# Recognition of a bacterial four helix bundle by a minibinder

A tyrosine stood out on the surface of the target, a bacterial four helix bundle protein, amid small hydrophobic side chains bordered by charged ones. The starting design, a 64-residue minibinder, laid two helices across this site. All structures and binding outcomes described here were computed, and none was measured.

Target sequence: MSEDETIQHGGRGQYKLEAWKASRALVKKIYLLTQSFPKEEMFGLTSQMRRAAVSIPSNIAEGAARAGNKEFAQFLNMARGSLSELETQLLIACDLAYIRSNDPVFDIVDHVSRLITGLHKTVRS

Starting binder sequence: SVRRDEERARRDLNRAAAALGRFLQRNGVEAENPDNPEYRRLDERLDRAIVRLAARIRRRRRRR

The predicted pose of the binder on its target:
């Protein structure tokens, strides 16, 4: 039996890599998804959603660059806040019939949320 | 300037996303396939644009 899968999932480095990659995948999905929104949203909901999405990997990377766990945790809280803002905006997009309530983007949001939470636990010990 | 670099990165991201979006619209969701070289090129361009914009936002926040 290989030790690779268990060891790879047990440390902060693995959560950081996975959270970083998943948050980038979410940004890609949001940019593609909002291309179908009405052009009237260009400076409204589309712009807001795109900004919230990009803030997530930016905050993860910034926190990872800090020397202390307390600072890292603060940036992870900001990433979580940006994710919450984005989820609210996705629900608004559903209410406006721009996307369907079963869109795969919601699974991606949940996945990123779990990874950020896991990473946050590693810095809080 | 830091602000102009970020604006340029944001424009590049918009263009990369539009290019991939047009490709998928023309070719259907089955073309979203890593074995398709055109899809891979467009997807990699989009990934790089995301990384660049995130880095520019970090530099702006750090204030020099």
């Amino acid at each position: 039996m290989s030790e690779d899968e268990t060891i790879q999932h047990g440390g902060r480095g693995q959560y950081k890599l996975e959270a970083w990659k998943a948050s980038r995948a979410l940004v890609k999905k949001i940019y593609l998804l909002t291309q179908s929104f009405p052009k009237e949203e260009m400076f409204g909901l589309t712009s807001q959603m795109r900004r919230a999405a990009v803030s997530i990997p930016s905050n993860i990377a910034e926190g990872a660059a800090r020397a202390g766990n307390k600072e890292f945790a603060q940036f992870l809280n900001m990433a979580r806040g940006s994710l919450s803002e984005l989820e609210t905006q996705l629900l608004i997009a559903c209410d406006l019939a721009y996307i369907r309530s079963n869109d795969p983007v919601f699974d991606i949001v949940d996945h990123v949320s779990r990874l950020i939470t896991g990473l946050h636990k590693t810095v809080r010990s | 300037s830091v602000r102009r670099d970020e604006e340029r990165a944001r424009r590049d991201l918009n263009r990369a996303a539009a290019a991939l979006g047009r490709f998928l619209q023309r070719n259907g969701v089955e073309a979203e396939n890593p074995d398709n070289p055109e899809y891979r090129r467009l997807d990699e361009r989009l990934d790089r644009a995301i990384v660049r914009l995130a880095a520019r936002i970090r530099r702006r926040r750090r204030r020099r």

Each design made one change to the parent sequence, meaning the best binder found up to that point. A change was carried forward only if it improved predicted binding.

## The target's Tyr31 and the helix bearing its Ser58

The first design changed binder Leu13, which rested against target Tyr31, to Ile. In simulations of the complex, the variant bound less favorably than the parent sequence. Ile13 still met Tyr31, so the contacts alone did not explain the loss.

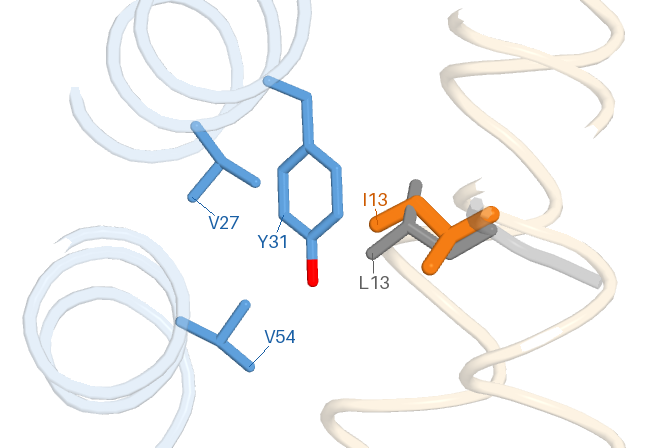
Binder Leu13 (gray) to Ile (orange), with target Val27, Tyr31 and Val54 in blue. Throughout, dashed lines are the polar contacts of just the one model drawn; the text counts only contacts that most of the models share.

On the binder's second helix, Arg58 was changed to Met. The arginine had lain against target Ser58, Ala61 and Glu62, forming a salt bridge with the glutamate. The result was a predicted binder comparable to the parent sequence. Met58 stayed against Ala61 and Glu62, suggesting that nonpolar contact could stand in for the charge pair.

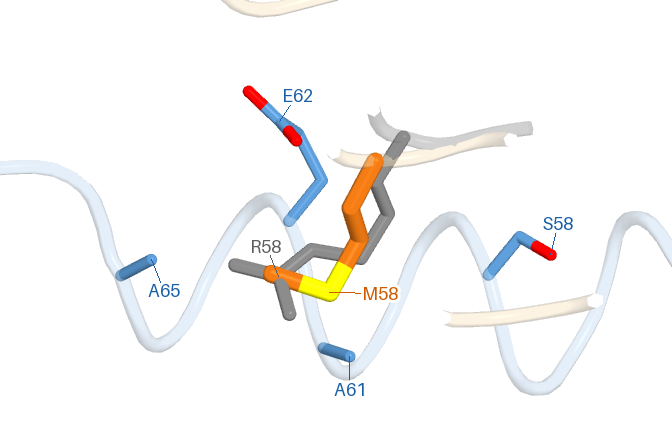
Binder Arg58 to Met, beside target Ser58, Ala61, Glu62 and Ala65.

Binder Ile57, in contact with target Val54 and Ser58, was changed to Phe. In essence, this left modelled binding where it was. The ring also reached target Arg51 and Ser55, and the backbone of binder Ala54 gained a hydrogen bond to target Ser58, but the wider contact brought no evident benefit.

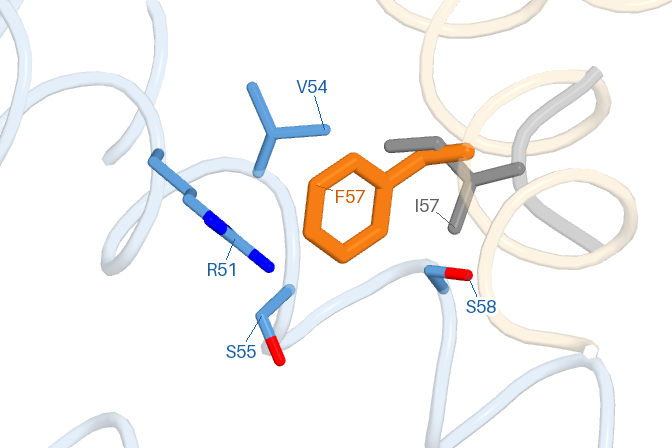
Binder Ile57 to Phe, with target Arg51, Val54, Ser55 and Ser58.

## The edge at target Gln35

Ala18, on the binder's first helix, only grazed target Gln35 and was changed to Gln. The variant was computed to bind about as favorably as the parent sequence. The longer side chain remained at the fringe of Gln35, apparently finding no new partner.

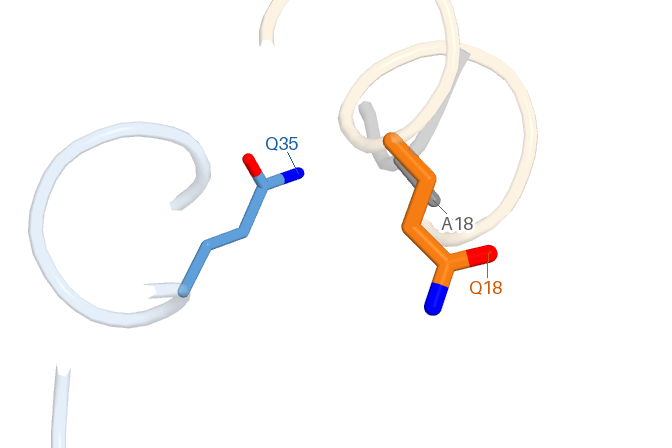
Binder Ala18 to Gln, near target Gln35.

One turn along, binder Gly21, which scarcely reached target Leu32, was changed to Tyr. This gave a far stronger predicted binder, which became the parent sequence. Tyr21 lay against target Gln35, while binder Ala17 lost its backbone hydrogen bond to that residue and binder Ile57 parted from target Ser58. The ring probably covered surface that glycine had left open, and replacing a flexible glycine may also have steadied the helix.

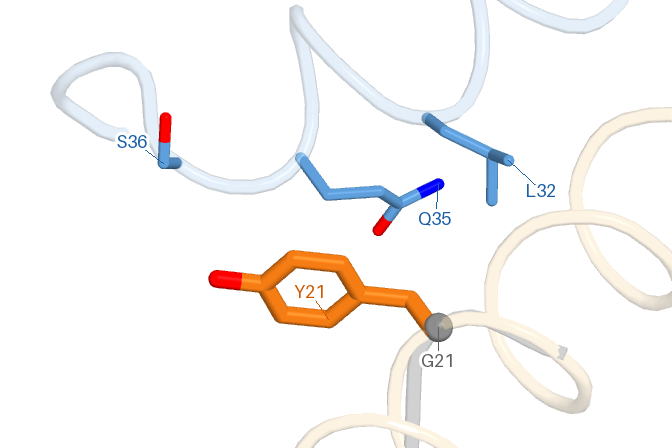
Binder Gly21 to Tyr, with target Leu32, Gln35 and Ser36.

## The patch around target Tyr31 and Val54

With Tyr21 in place, binder Leu53, which leaned on target Val54, was changed to Ala. The truncation had essentially no effect on predicted binding. Ala53 hardly reached that valine, but binder Asp47 switched its salt bridge from target Arg24 to Lys28, binder Ala54 met target Pro57, and the backbone of binder Arg58 formed a hydrogen bond to target Ser58. These adjustments may have offset the lost packing.

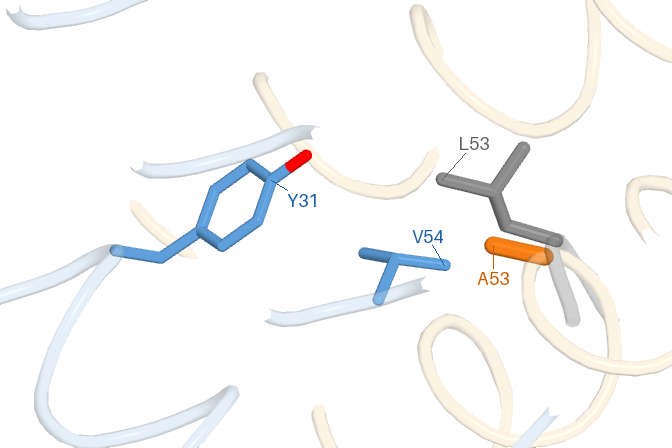
Binder Leu53 to Ala, with target Tyr31 and Val54.

Binder Leu13, the neighbor of target Tyr31, was next changed to Arg. In the modelled complex, the variant bound far less favorably than the parent sequence. It could not be placed reliably on the target, leaving its contacts unknown. A long, charged side chain was plausibly a poor match for a largely nonpolar spot where even isoleucine had fallen short.

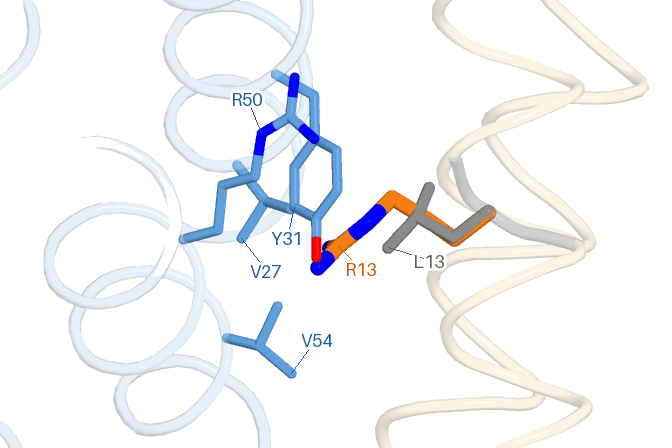
Binder Leu13 to Arg, laid onto the parent sequence's pose, with target Val27, Tyr31, Arg50 and Val54.

Another design changed binder Leu53, still against target Val54, to Gln. The predicted result was a weaker binder than the parent sequence. Gln53 kept the contact, and binder Ile57 regained target Ser58. Since alanine had been tolerated, the likely cost lay in drawing a polar amide out of water and setting it against a valine.

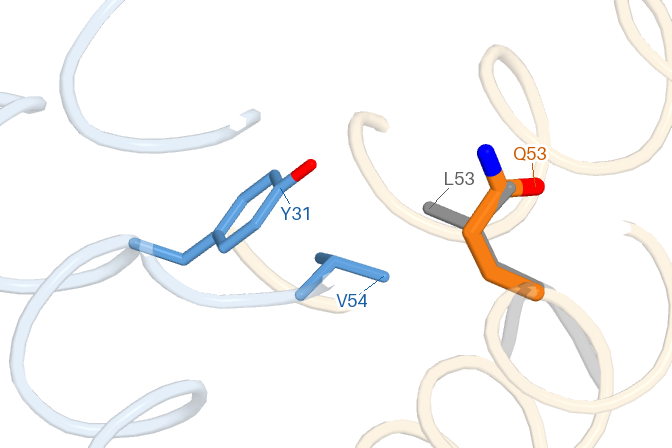
Binder Leu53 to Gln, with target Tyr31 and Val54.

Binder Ala54, which touched target Ser58 and made a backbone hydrogen bond to it, was changed to Pro. This pushed predicted binding sharply downward. No dependable arrangement of the complex emerged. Proline lacks the amide hydrogen that a helix relies on, and it probably distorted the second helix where it met the target.

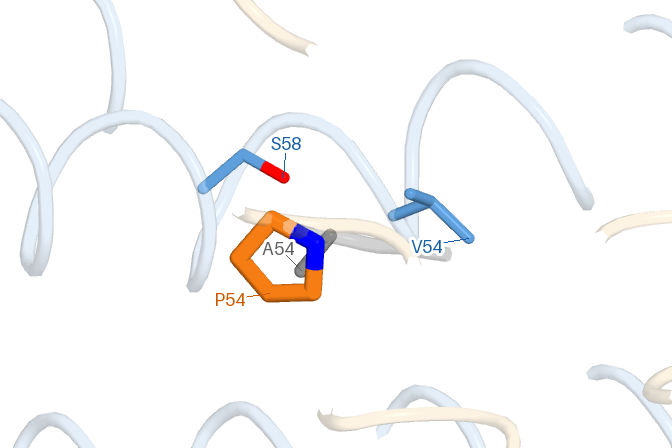
Binder Ala54 to Pro, with target Val54 and Ser58.

## The polar rim at target Gln35, Glu62 and Arg51

Binder Ala18, in only glancing contact with target Gln35, was changed to Thr. In simulations, the variant bound about as favorably as the parent sequence. Threonine engaged Gln35 no more than glutamine had, consistent with a position at the margin of the interface.

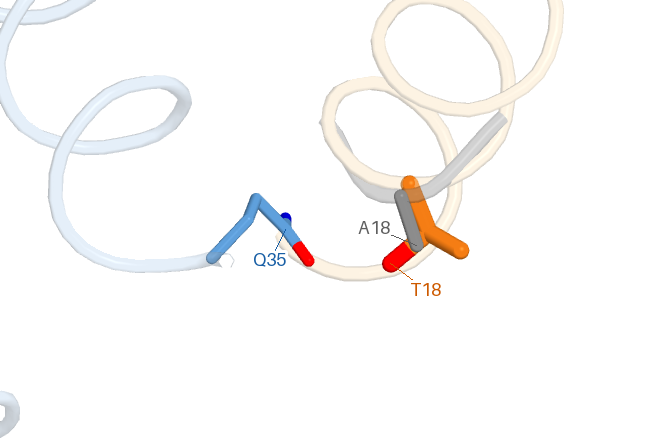
Binder Ala18 to Thr, near target Gln35.

Binder Arg58 to Met was then tried in the presence of Tyr21, where the arginine lay along target Ala61 and Glu62 and paired with the latter's charge. It again gave a comparable predicted binder. Met58 kept both neighbors without the salt bridge, while packing against target Ser58 passed from binder Ala54 to Ile57. The charge once more appeared dispensable.

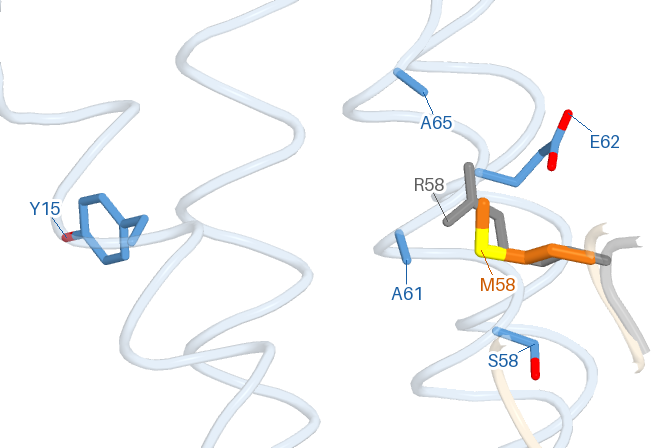
Binder Arg58 to Met, with target Tyr15, Ser58, Ala61, Glu62 and Ala65.

The same binder Arg58, with its contacts to target Ala61 and Glu62, was changed to His. Computed binding moved neither up nor down to any real degree. His58 sat against Glu62 and formed a hydrogen bond with it, and binder Ile57 again reached target Ser58. The position seemed to accept several ways of meeting the glutamate.

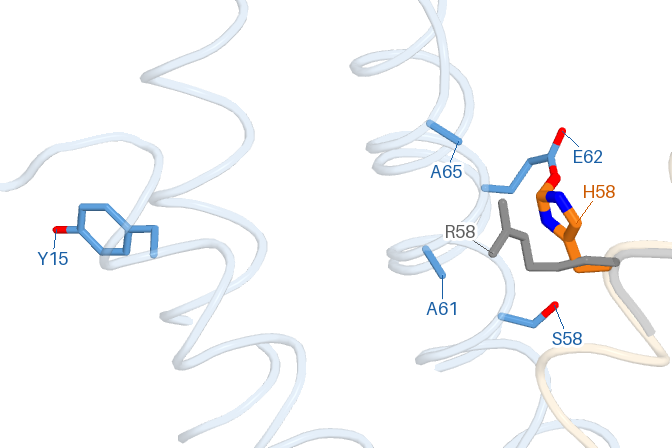
Binder Arg58 to His, with target Tyr15, Ser58, Ala61, Glu62 and Ala65.

Binder Arg10, whose positive charge lay close to that of target Arg51, was changed to Asp. The variant was predicted to bind less favorably than the parent sequence. Asp10 made no salt bridge with Arg51 and merely brushed target Tyr31. Aspartate may have been too short to profit from the charge reversal, and it generally supports a helix less well than arginine.

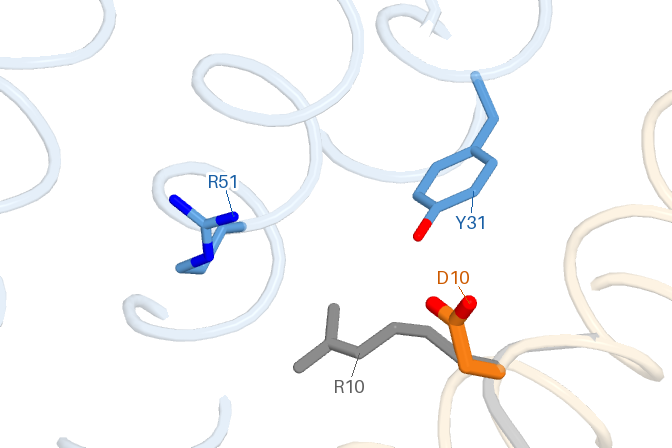
Binder Arg10 to Asp, with target Tyr31 and Arg51.

## Along the target helix bearing Arg24 and Lys28

Binder Asp47, which formed a salt bridge with target Arg24, was changed to Glu. In the model, this binder was on a par with the parent sequence. Glu47 preserved the bridge, which probably explained the tolerance. Elsewhere, binder Tyr39 gained a hydrogen bond to target Lys28, binder Ile57 met target Ser58, and binder Val51 lost touch with target Arg24.

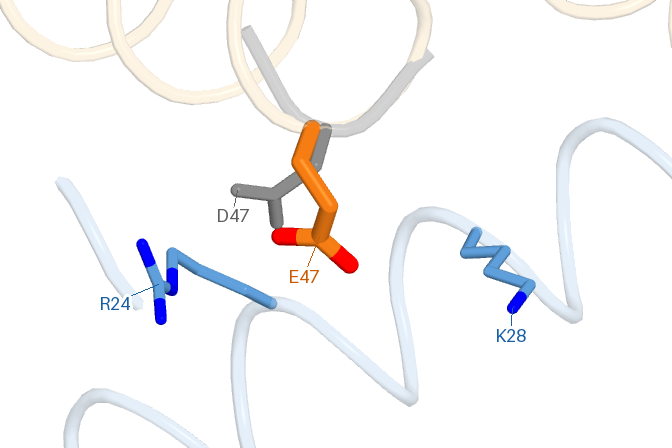
Binder Asp47 to Glu, with target Arg24 and Lys28.

Binder Ala17, seated against target Tyr31, was changed to Ile. The change drove expected binding steeply downward. The placement of the binder was too uncertain for contacts to be assigned. The alanine's methyl group likely occupied a space too tight for a larger, branched side chain.

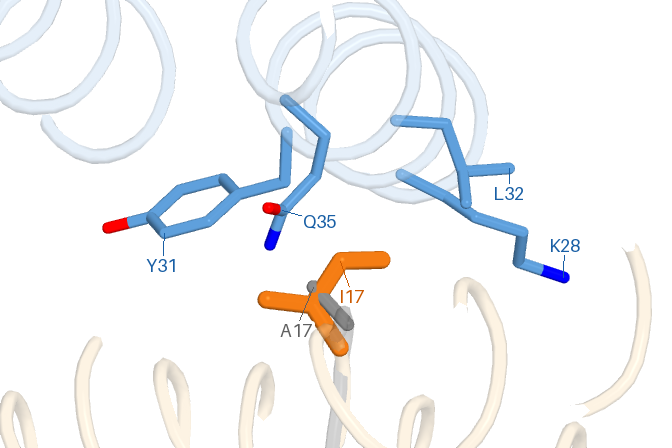
Binder Ala17 to Ile, with target Lys28, Tyr31, Leu32 and Gln35.

Binder Asp47, the charge partner of target Arg24, was then changed to Asn. In the computed complex, the variant bound less favorably than the parent sequence. The salt bridge gave way to a hydrogen bond with target Lys28, and binder Arg10 came against target Arg51. Taken with the glutamate design, this suggested that charge mattered more than length at position 47.

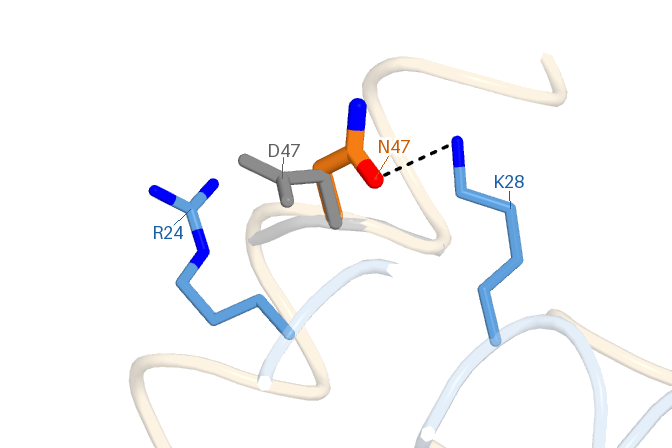
Binder Asp47 to Asn, with target Arg24 and Lys28.

## The surface beside target Ser58

Binder Ala54, which met target Ser58 through packing and a backbone hydrogen bond, was changed to Val. This yielded a stronger predicted binder than the parent sequence, and the change was kept. The valine lay against target Trp20 and Pro57 as well as Ser58. The hydrogen bond disappeared, and binder Arg58 no longer packed against target Glu62, although their salt bridge remained. The added hydrophobic contact probably outweighed these losses.

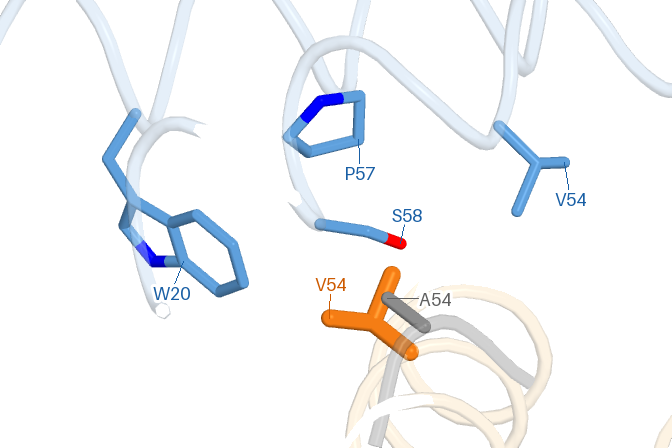
Binder Ala54 to Val, with target Trp20, Val54, Pro57 and Ser58.

## The interface as a whole

The best design combined Gly21 to Tyr with Ala54 to Val. It was predicted to bind far more favorably than the starting design, and its interface was modelled with confidence.

Final binder sequence: SVRRDEERARRDLNRAAAALYRFLQRNGVEAENPDNPEYRRLDERLDRAIVRLVARIRRRRRRR

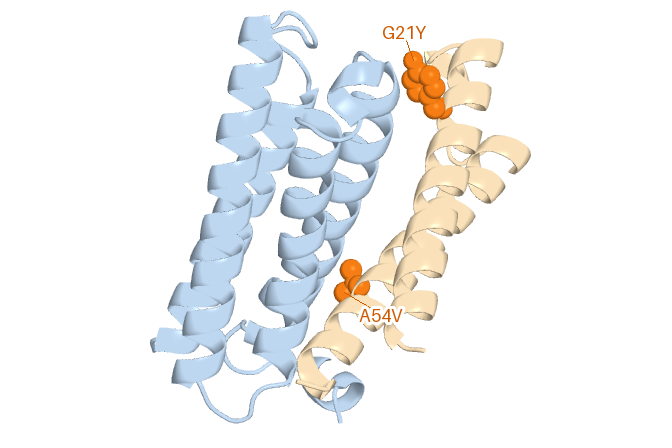
The final complex, with the target in pale blue, the binder in pale orange, and the changed binder side chains Tyr21 and Val54 as orange spheres.

On the binder's first helix, the predictions favored leucine at 13 and a small residue at 17 against target Tyr31, with tyrosine at 21 over target Gln35. On the second, they favored a negative charge at 47 for target Arg24, a nonpolar residue at 53 by target Val54, and a compact hydrophobic one at 54 reaching target Trp20 and Pro57. Binder positions 18, 57 and 58 tolerated the changes tried, without gain.

Other modelled contacts went untested. Binder Leu20, Leu46, Ile50 and Val51 covered the target helix from Arg24 to Leu32, while binder Asp43, Arg61 and Arg62 paired with target Lys28, Asn59 and Glu62, respectively.

In the binder, the predictions weighed most heavily against arginine at 13, the bulk of isoleucine at 17 and proline at 54. They also disfavored isoleucine at 13, aspartate at 10, and a neutral amide at 47 or 53.